Q: The target is the sulfur carrier subunit of bacterial molybdopterin synthase: MAVTVKFLSAFQDLTQSKKLFFVEKERLGQIIDELEIQIPGLKGRLINSDGKIHPAYQVIHIKGDIQELCKTLDCPIGDGEEIVIIPLISGG

The starting nanobody is: QVQLQESGGGLVQAGGSLRLSCAASGNIRNIDYEGWYRQAPGKERELVAGIIEGVLTIYADSVKGRFTISRDNAKNTVYLQMNSLKPEDTAVYYCAVLQILDLRTGPYYVYWGQGTQVTVSS

This is the structural model for those sequences.
């Protein structure tokens, strides 16, 4: 089973309008590394030079009815769970 | 452009309720995300509640069961119903809206309101 990554329409230029990706990894940083292979440039947008999530983005971890903010790349994401990435400043 | 106007803040006793409103005006189209955030003195701005693509509501753990986000599509207004208020909820509350201008290639814009003060006395 895999983690579902949902991209909002704000990212459709990078994702070529694909909104859902499935990744077999357990930590946010690993998920982003795997997605970078399919979406070149994603990691550079989401991760700043010190290896932390860029403050212009918010990563929401969804576990059924529970929602949590992922603050670090070590955030554990379980099988069948989702993440959503939300930009907090203008871009594109 | 989109302009956001928050209202509904004020002073309330612990255990009380307030309803915040975020009225959007201007060129309102293709809203991907709407959210409420708060910032207390000396703290970073934090998520309170959000609506993803008009359907999925999300809440910070600290407000679950007490706060409810909703929207009135006809009025382009997002509400935050705040019940069982605690002194810890004291903060300036901001609304934010993510808009996609061009669905194919488009720039996206994030608009923020100016904030409304909520003060909860013990």
């Amino acid at each position: 089973m895999a983690v579902t990554v949902k991209f909002l329409s704000a990212f459709q230029d990078l994702t070529q309008s694909k909104k859902l990706f499935f990744v077999e990894k357990e930590r946010l940083g690993q998920i982003i590394d795997e997605l970078e292979i399919q979406i070149p440039g994603l990691k550079g947008r989401l991760i700043n030079s010190d290896g932390k999530i860029h403050p212009a983005y918010q990563v929401i971890h969804i576990k059924g009815d529970i929602q949590e903010l992922c603050k670090t790349l070590d955030c554990p994401i379980g099988d069948g769970e989702e993440i959503v990435i939300i930009p907090l400043i203008s871009g594109g | 452009q989109v302009q956001l106007q928050e209202s509904g803040g004020g002073l309330v006793q612990a255990g009380g309720s307030l309803r915040l409103s975020c009225a959007a005006s201007g060129n309102i189209r293709n809203i991907d995300y709407e959210g409420w955030y708060r910032q207390a003195p000396g703290k970073e701005r934090e998520l309170v509640a959000g609506i993803i693509e008009g359907v999925l509501t999300i809440y910070a753990d600290s407000v679950k069961g007490r706060f409810t986000i909703s929207r009135d599509n006809a009025k382009n207004t997002v509400y935050l119903q705040m019940n069982s208020l605690k002194p810890e909820d004291t903060a300036v509350y901001y609304c934010a809206v993510l808009q996609i201008l061009d669905l194919r290639t488009g720039p996206y814009y994030v608009y923020w309101g100016q904030g409304t003060q909520v003060t909860v006395s013990s």

Where do they meet?

A: The site spans target strands carrying K6, I60, Q67 and I86, the target loop from L8 to A10, and the target's tail, L88 to G92. Numbering is sequential along each chain, with no antibody scheme, and residues not marked as the target's are the nanobody's. All structures and binding effects here are computed, not measured. Each variant is compared with the template, the best design so far.

Q: I58 in CDR2 rests against target I60 and Q67. Is I58T likely to strengthen binding?

A: No, it probably weakens it greatly, and no reliable complex emerges. The smaller, polar threonine may cover target I60 too poorly in this background.

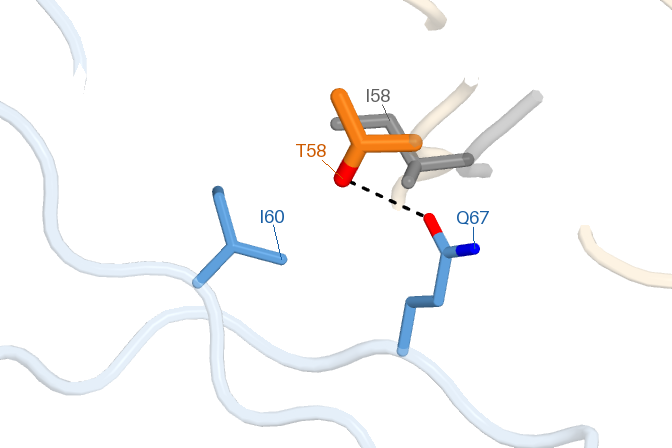
I58T beside target I60 and Q67, with the old side chain gray, the new one orange and target residues blue. Dashes in these pictures mark polar contacts in a single prediction; the discussion ignores those that don't recur across predictions.

Q: E53 in CDR2 forms salt bridges with target K6 and K19 and lies against target L8. Is E53G likely to make the binder stickier?

A: No, likely far less sticky, with no dependable pose. Glycine presumably leaves both lysines without their countercharge.

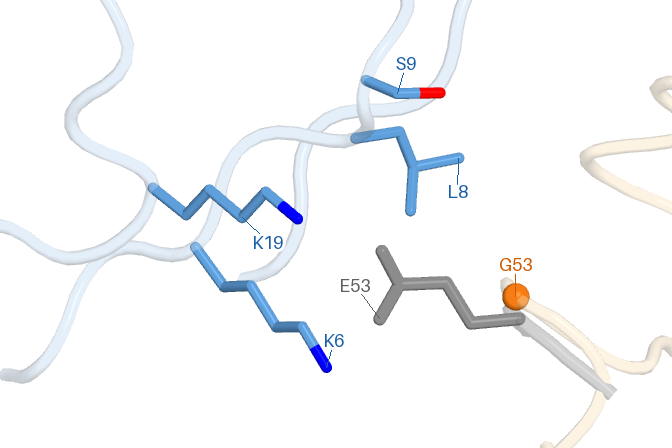
E53G with target K6, L8, S9 and K19.

Q: Back at I58, against target I60 and Q67, describe the change in predicted affinity from I58Y.

A: It falls steeply, and the binder's placement becomes uncertain. The ring may be too bulky here.

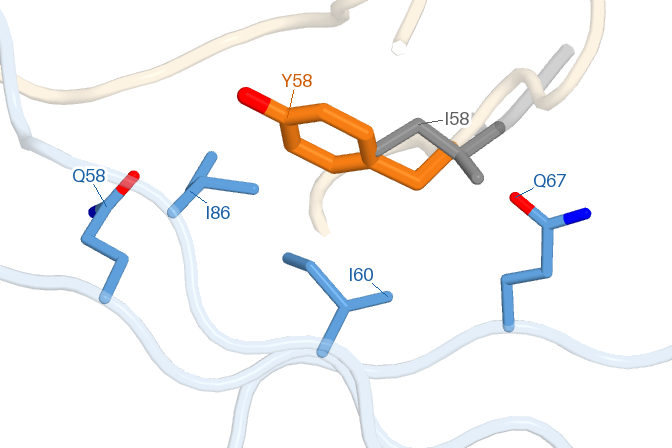
I58Y with target Q58, I60, Q67 and I86.

Q: T57 in CDR2 only grazes target Q67. What does T57Y do to affinity?

A: The prediction leaves it about the same. Tyrosine also just grazes, suggesting this side chain matters little. New contacts from L56 to target I62 and from D102's backbone to target Q12 bring no clear gain.

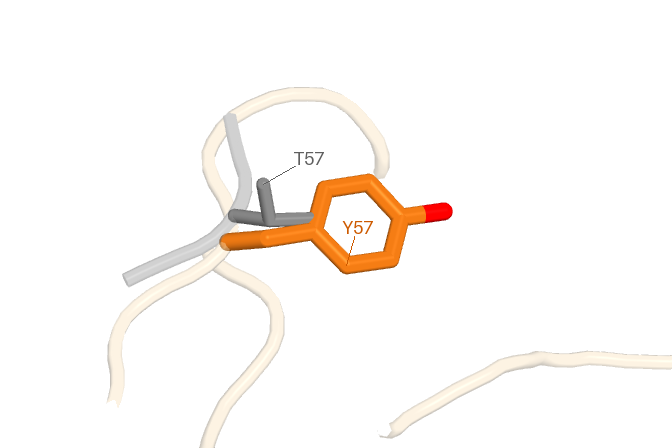
T57Y, with no target residue near enough to draw.

Q: G106 in CDR3 brushes target G92. Is G106W likely to strengthen binding?

A: No, it probably weakens it severely, leaving no convincing pose. Tryptophan may crowd the target's tail, or the loop may need glycine's flexibility.

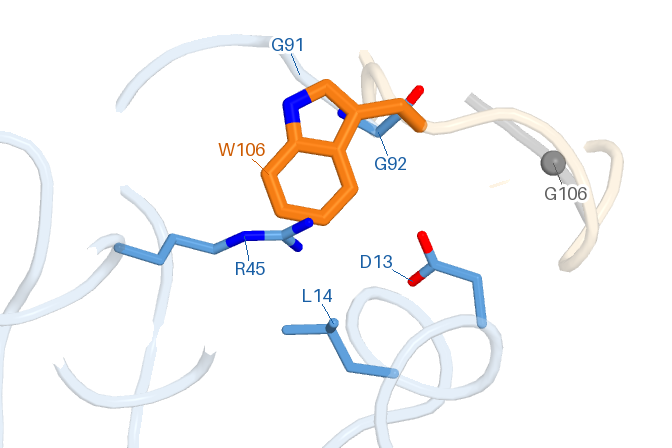
G106W overlaid on the template's pose, with target D13, L14, R45, G91 and G92.

Q: Y108 in CDR3 lies against target A10, P87 and S90 to G92, with a backbone hydrogen bond to target G91. Is Y108N likely to make the binder stickier?

A: No, likely much less sticky, and no trustworthy complex forms. Asparagine probably cannot replace a broad ring spanning the target's loop and tail.

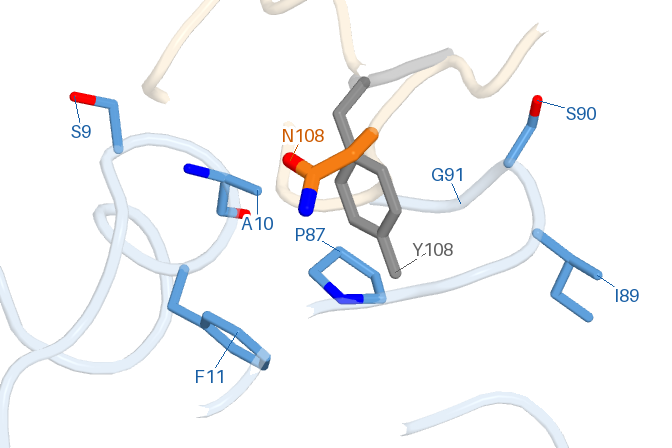
Y108N overlaid on the template's pose, with target residues including A10, P87 and G91.

Q: L56 in CDR2 hardly reaches target I62. How does predicted affinity respond to L56K?

A: It rises, and this variant becomes the template. K56 settles against target I62, while Y108 gains a hydrogen bond to target Y57. Lysine's long hydrocarbon stem may supply packing while its charge stays in water.

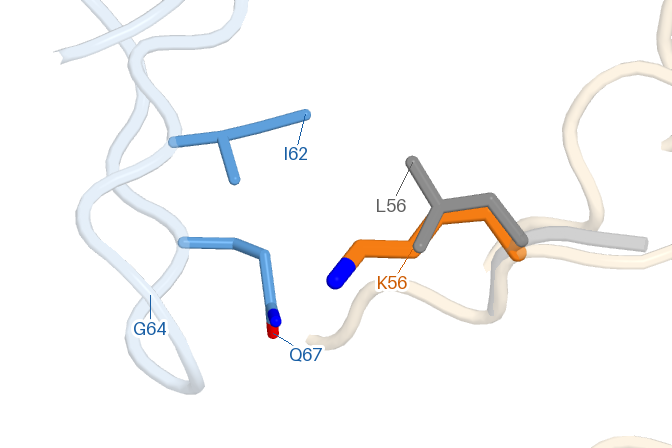
L56K with target I62, G64 and Q67.

Q: I58 still rests on target I60 and Q67. What does I58K do to affinity?

A: It is predicted to reduce it sharply, with no settled pose. Burying a charge beside target I60 is plausibly costly.

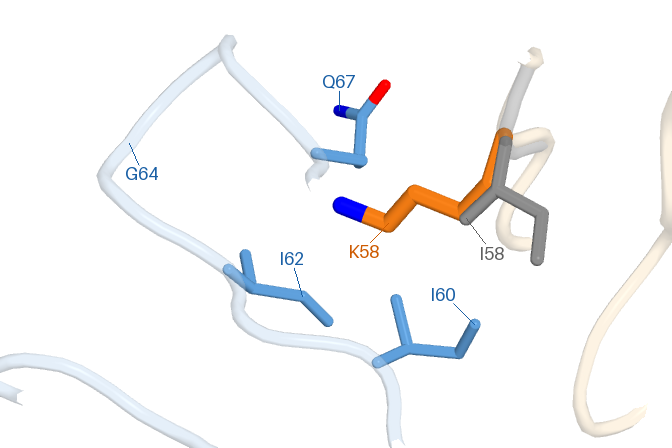
I58K overlaid on the template's pose, with target I60, I62, G64 and Q67.

Q: In this template, I52 in CDR2 lightly touches target L8 and V84. Is I52L likely to strengthen binding?

A: No, it probably weakens it. Leucine does pack against target V84, D32 gains a hydrogen bond to target S9, and K64 meets target D65, but K56 leaves target I62. The different branching may shift CDR2.

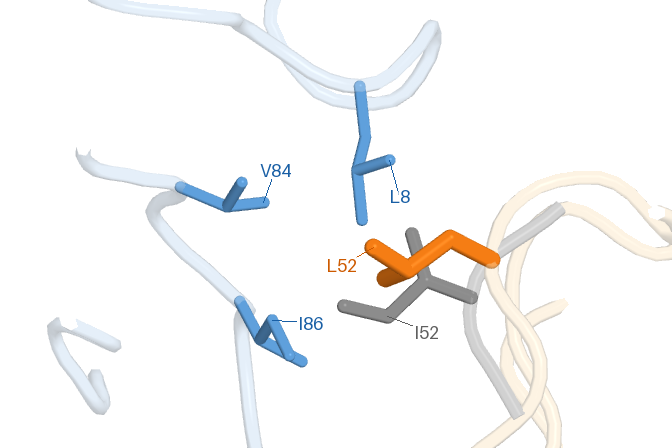
I52L with target L8, V84 and I86.

Q: From the same light contact with target L8 and V84, is I52V likely to make the binder stickier?

A: No, likely far less sticky, with no reliable placement. Together with leucine, this suggests that both isoleucine's size and its shape matter.

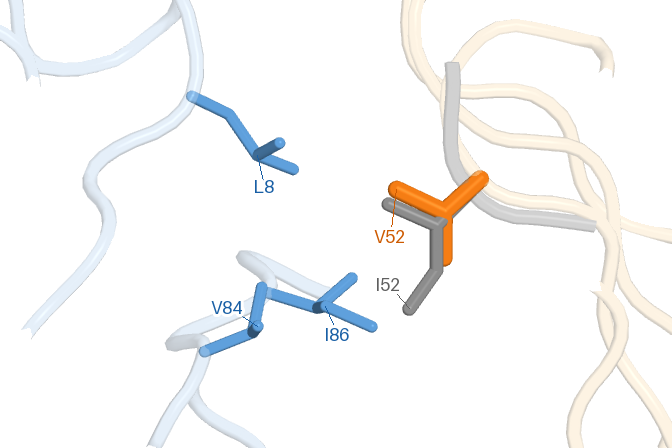
I52V overlaid on the template's pose, with target L8, V84 and I86.

Q: D32 in CDR1 touches target L8 and S9 and hydrogen-bonds to the backbone of target S9 and A10. I58 sits on target I60 and Q67, and Y109 in CDR3 skims target S90. Describe the predicted effect of D32E+I58T+Y109E.

A: Predicted affinity rises, and all three changes enter the template. The longer E32 hydrogen-bonds to target S9 and reaches target K19 for a salt bridge. T58 packs against target I62 and Q67, while E109 makes no lasting contact. Framework L47 now meets target I60 and Q67, though K56 leaves target I62, L98 leaves target A10, and K64 loses a hydrogen bond to target D65.

I58T fared badly alone, so context seems to matter, perhaps because L47 now covers target I60. No single change can take the credit.

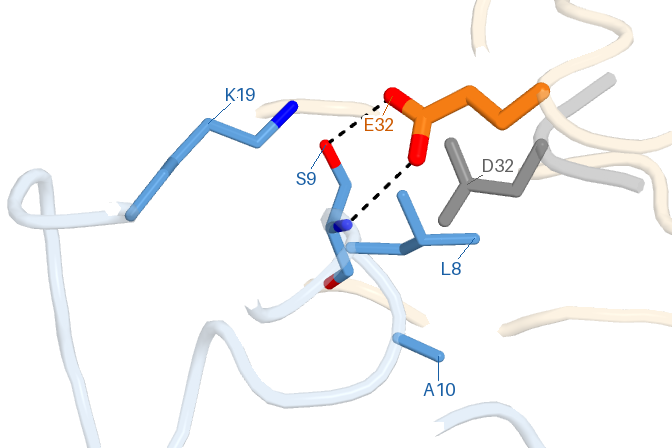
D32E with target L8, S9, A10 and K19.

Q: I52 now skims target K6, L8, I62 and V84, T58 rests on target I62 and Q67, and V110 in CDR3 on target I89. What does I52D+T58Y+V110M do to affinity?

A: It is predicted to reduce it greatly, leaving no credible pose. Charge near target V84 or bulk at 58 could be responsible, but neither can be separated from V110M.

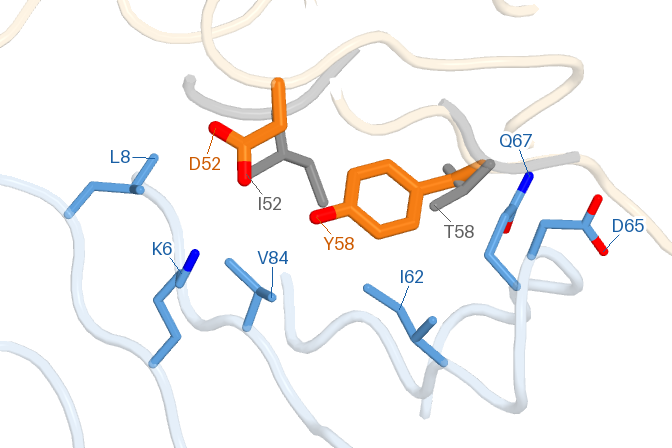
T58Y and I52D overlaid on the template's pose, with target residues including I62, Q67 and V84.

Q: Y33 in CDR1 covers target I60 and I86, K56 hydrogen-bonds to the backbone of target G64, and L98 in CDR3 meets target P87. Is Y33M+K56N+L98F likely to strengthen binding?

A: No, it probably weakens it drastically, and the pose is left in doubt. Losing a ring, shortening lysine's reach or crowding the proline could each contribute.

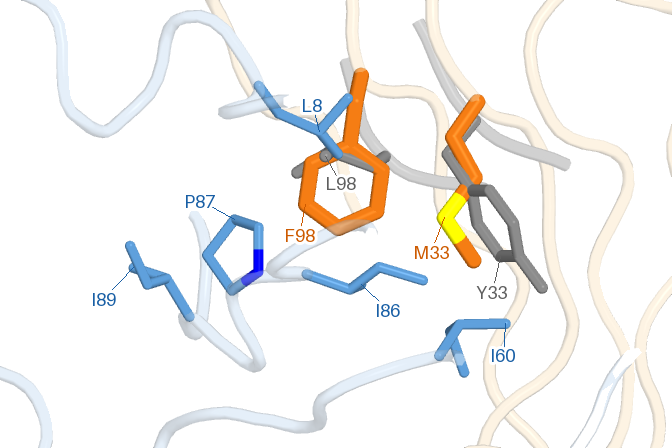
Y33M and L98F with target L8, I60, I86, P87 and I89.

Q: E34 in CDR1 has no stable target contact, T58 lies on target I62 and Q67, and R104 in CDR3 grazes target Q12. Is E34D+T58I+R104E likely to make the binder stickier?

A: No, likely less sticky. D34 stays out of contact, E104's backbone bonds to target Q12, and I58 returns to target I60 and Q67. E32 and K56 gain contacts, but L47 loses its hold on target I60 and Q67. I58 and L47 may compete for that patch, though the other changes could also matter.

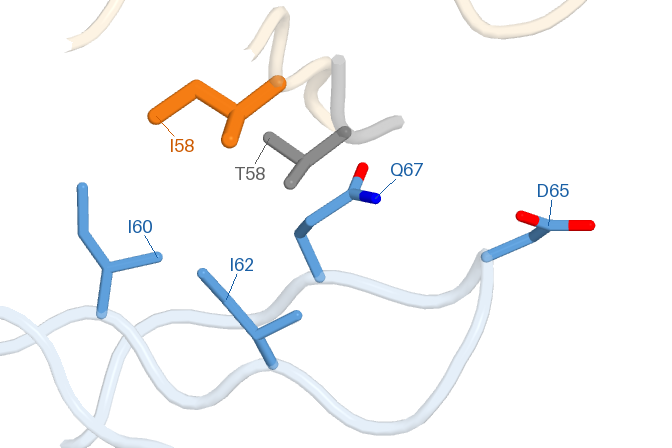
T58I with target I60, I62, D65 and Q67.

Q: L103 in CDR3 brushes target S9 and Q12. Describe the change in predicted affinity from L103Y.

A: It falls. Tyrosine only skims target Q12, and I100 loses contact with target A10, so the ring may nudge the loop out of place.

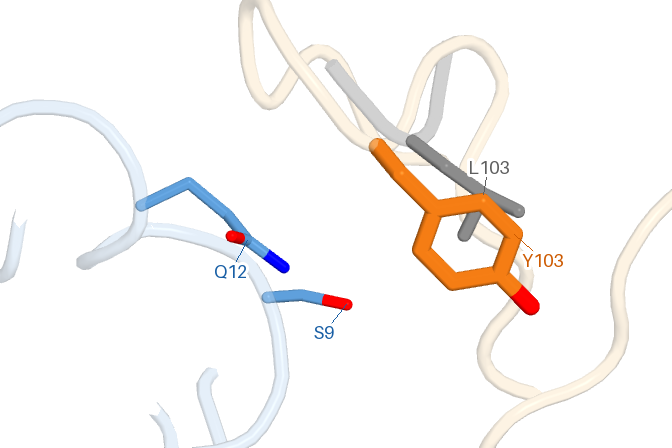
L103Y with target S9 and Q12.

Q: A96, at the base of CDR3, has no persistent target contact. What does A96L do to affinity?

A: It is predicted to raise it, making this the template. L96 just reaches target L88, and I52 packs against target V84. Leucine may fill spare room, but such slight contact does not fully explain the gain.

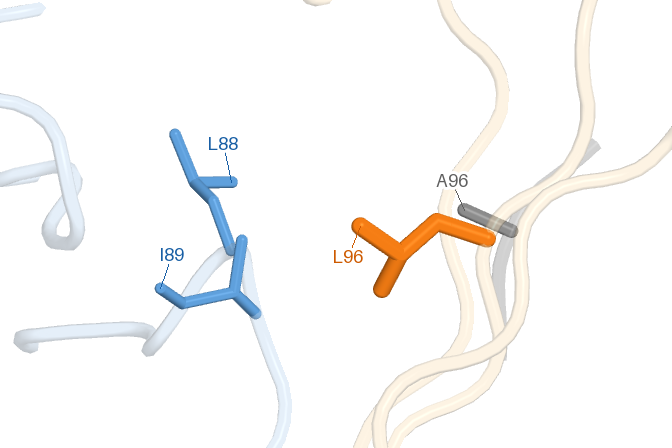
A96L with target L88 and I89.

Q: P107 in CDR3 grazes target G91 and G92. Is P107E likely to strengthen binding?

A: No, it is probably neutral, so proline stays. E107 makes no steady contact. Y108 loses its backbone bond to target G91 while L96 packs against target L88, perhaps an even trade.

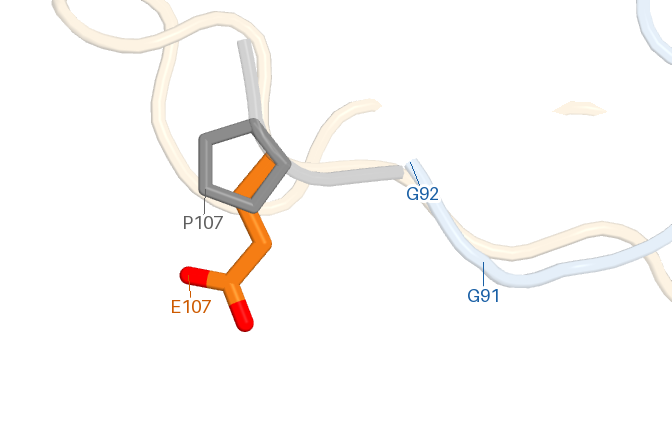
P107E with target G91 and G92.

Q: I100 in CDR3 lies on target S9 and A10. Is I100Y likely to make the binder stickier?

A: No, likely unchanged, and isoleucine stays. Tyrosine packs only against target S9, and I52 leaves target V84. New packing of L103 on target Q12 and V110 on target S90 may compensate.

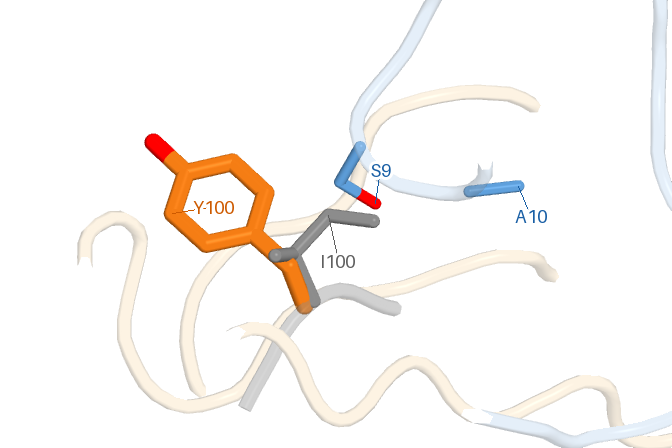
I100Y with target S9 and A10.

Q: Which design comes out best overall?

A: The one carrying D32E+L56K+I58T+A96L+Y109E, with a confidently modelled interface and far better predicted binding than the start: QVQLQESGGGLVQAGGSLRLSCAASGNIRNIEYEGWYRQAPGKERELVAGIIEGVKTTYADSVKGRFTISRDNAKNTVYLQMNSLKPEDTAVYYCLVLQILDLRTGPYEVYWGQGTQVTVSS

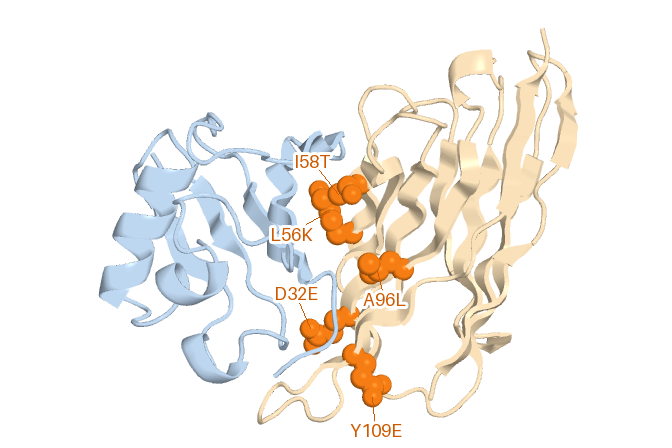
The final complex, target pale blue and binder pale orange, with side chains that differ from the start as orange spheres.

Q: What does this target want from a binder?

A: The predictions favor acidic side chains facing its lysines: E53 at target K6 and K19, and E32 at target K19, though E32 arrives only in combination. They favor nonpolar cover for its strands, with isoleucine at 52 near target V84, Y33 on target I60 and I86, and L47 on target I60. Along its tail, they favor an aromatic ring at 108, supported by L98, V110 and W112. Lysine at 56 and leucine at 96 each help despite modest contacts.

Position 58 appears to need a compact, uncharged side chain, with isoleucine or threonine preferred according to context. Positions 57, 100 and 107 tolerate the changes tried, without gain. The predictions argue against removing E53's side chain or Y108's ring, reshaping I52, placing lysine at 58, or putting large rings at 58, 103 or 106.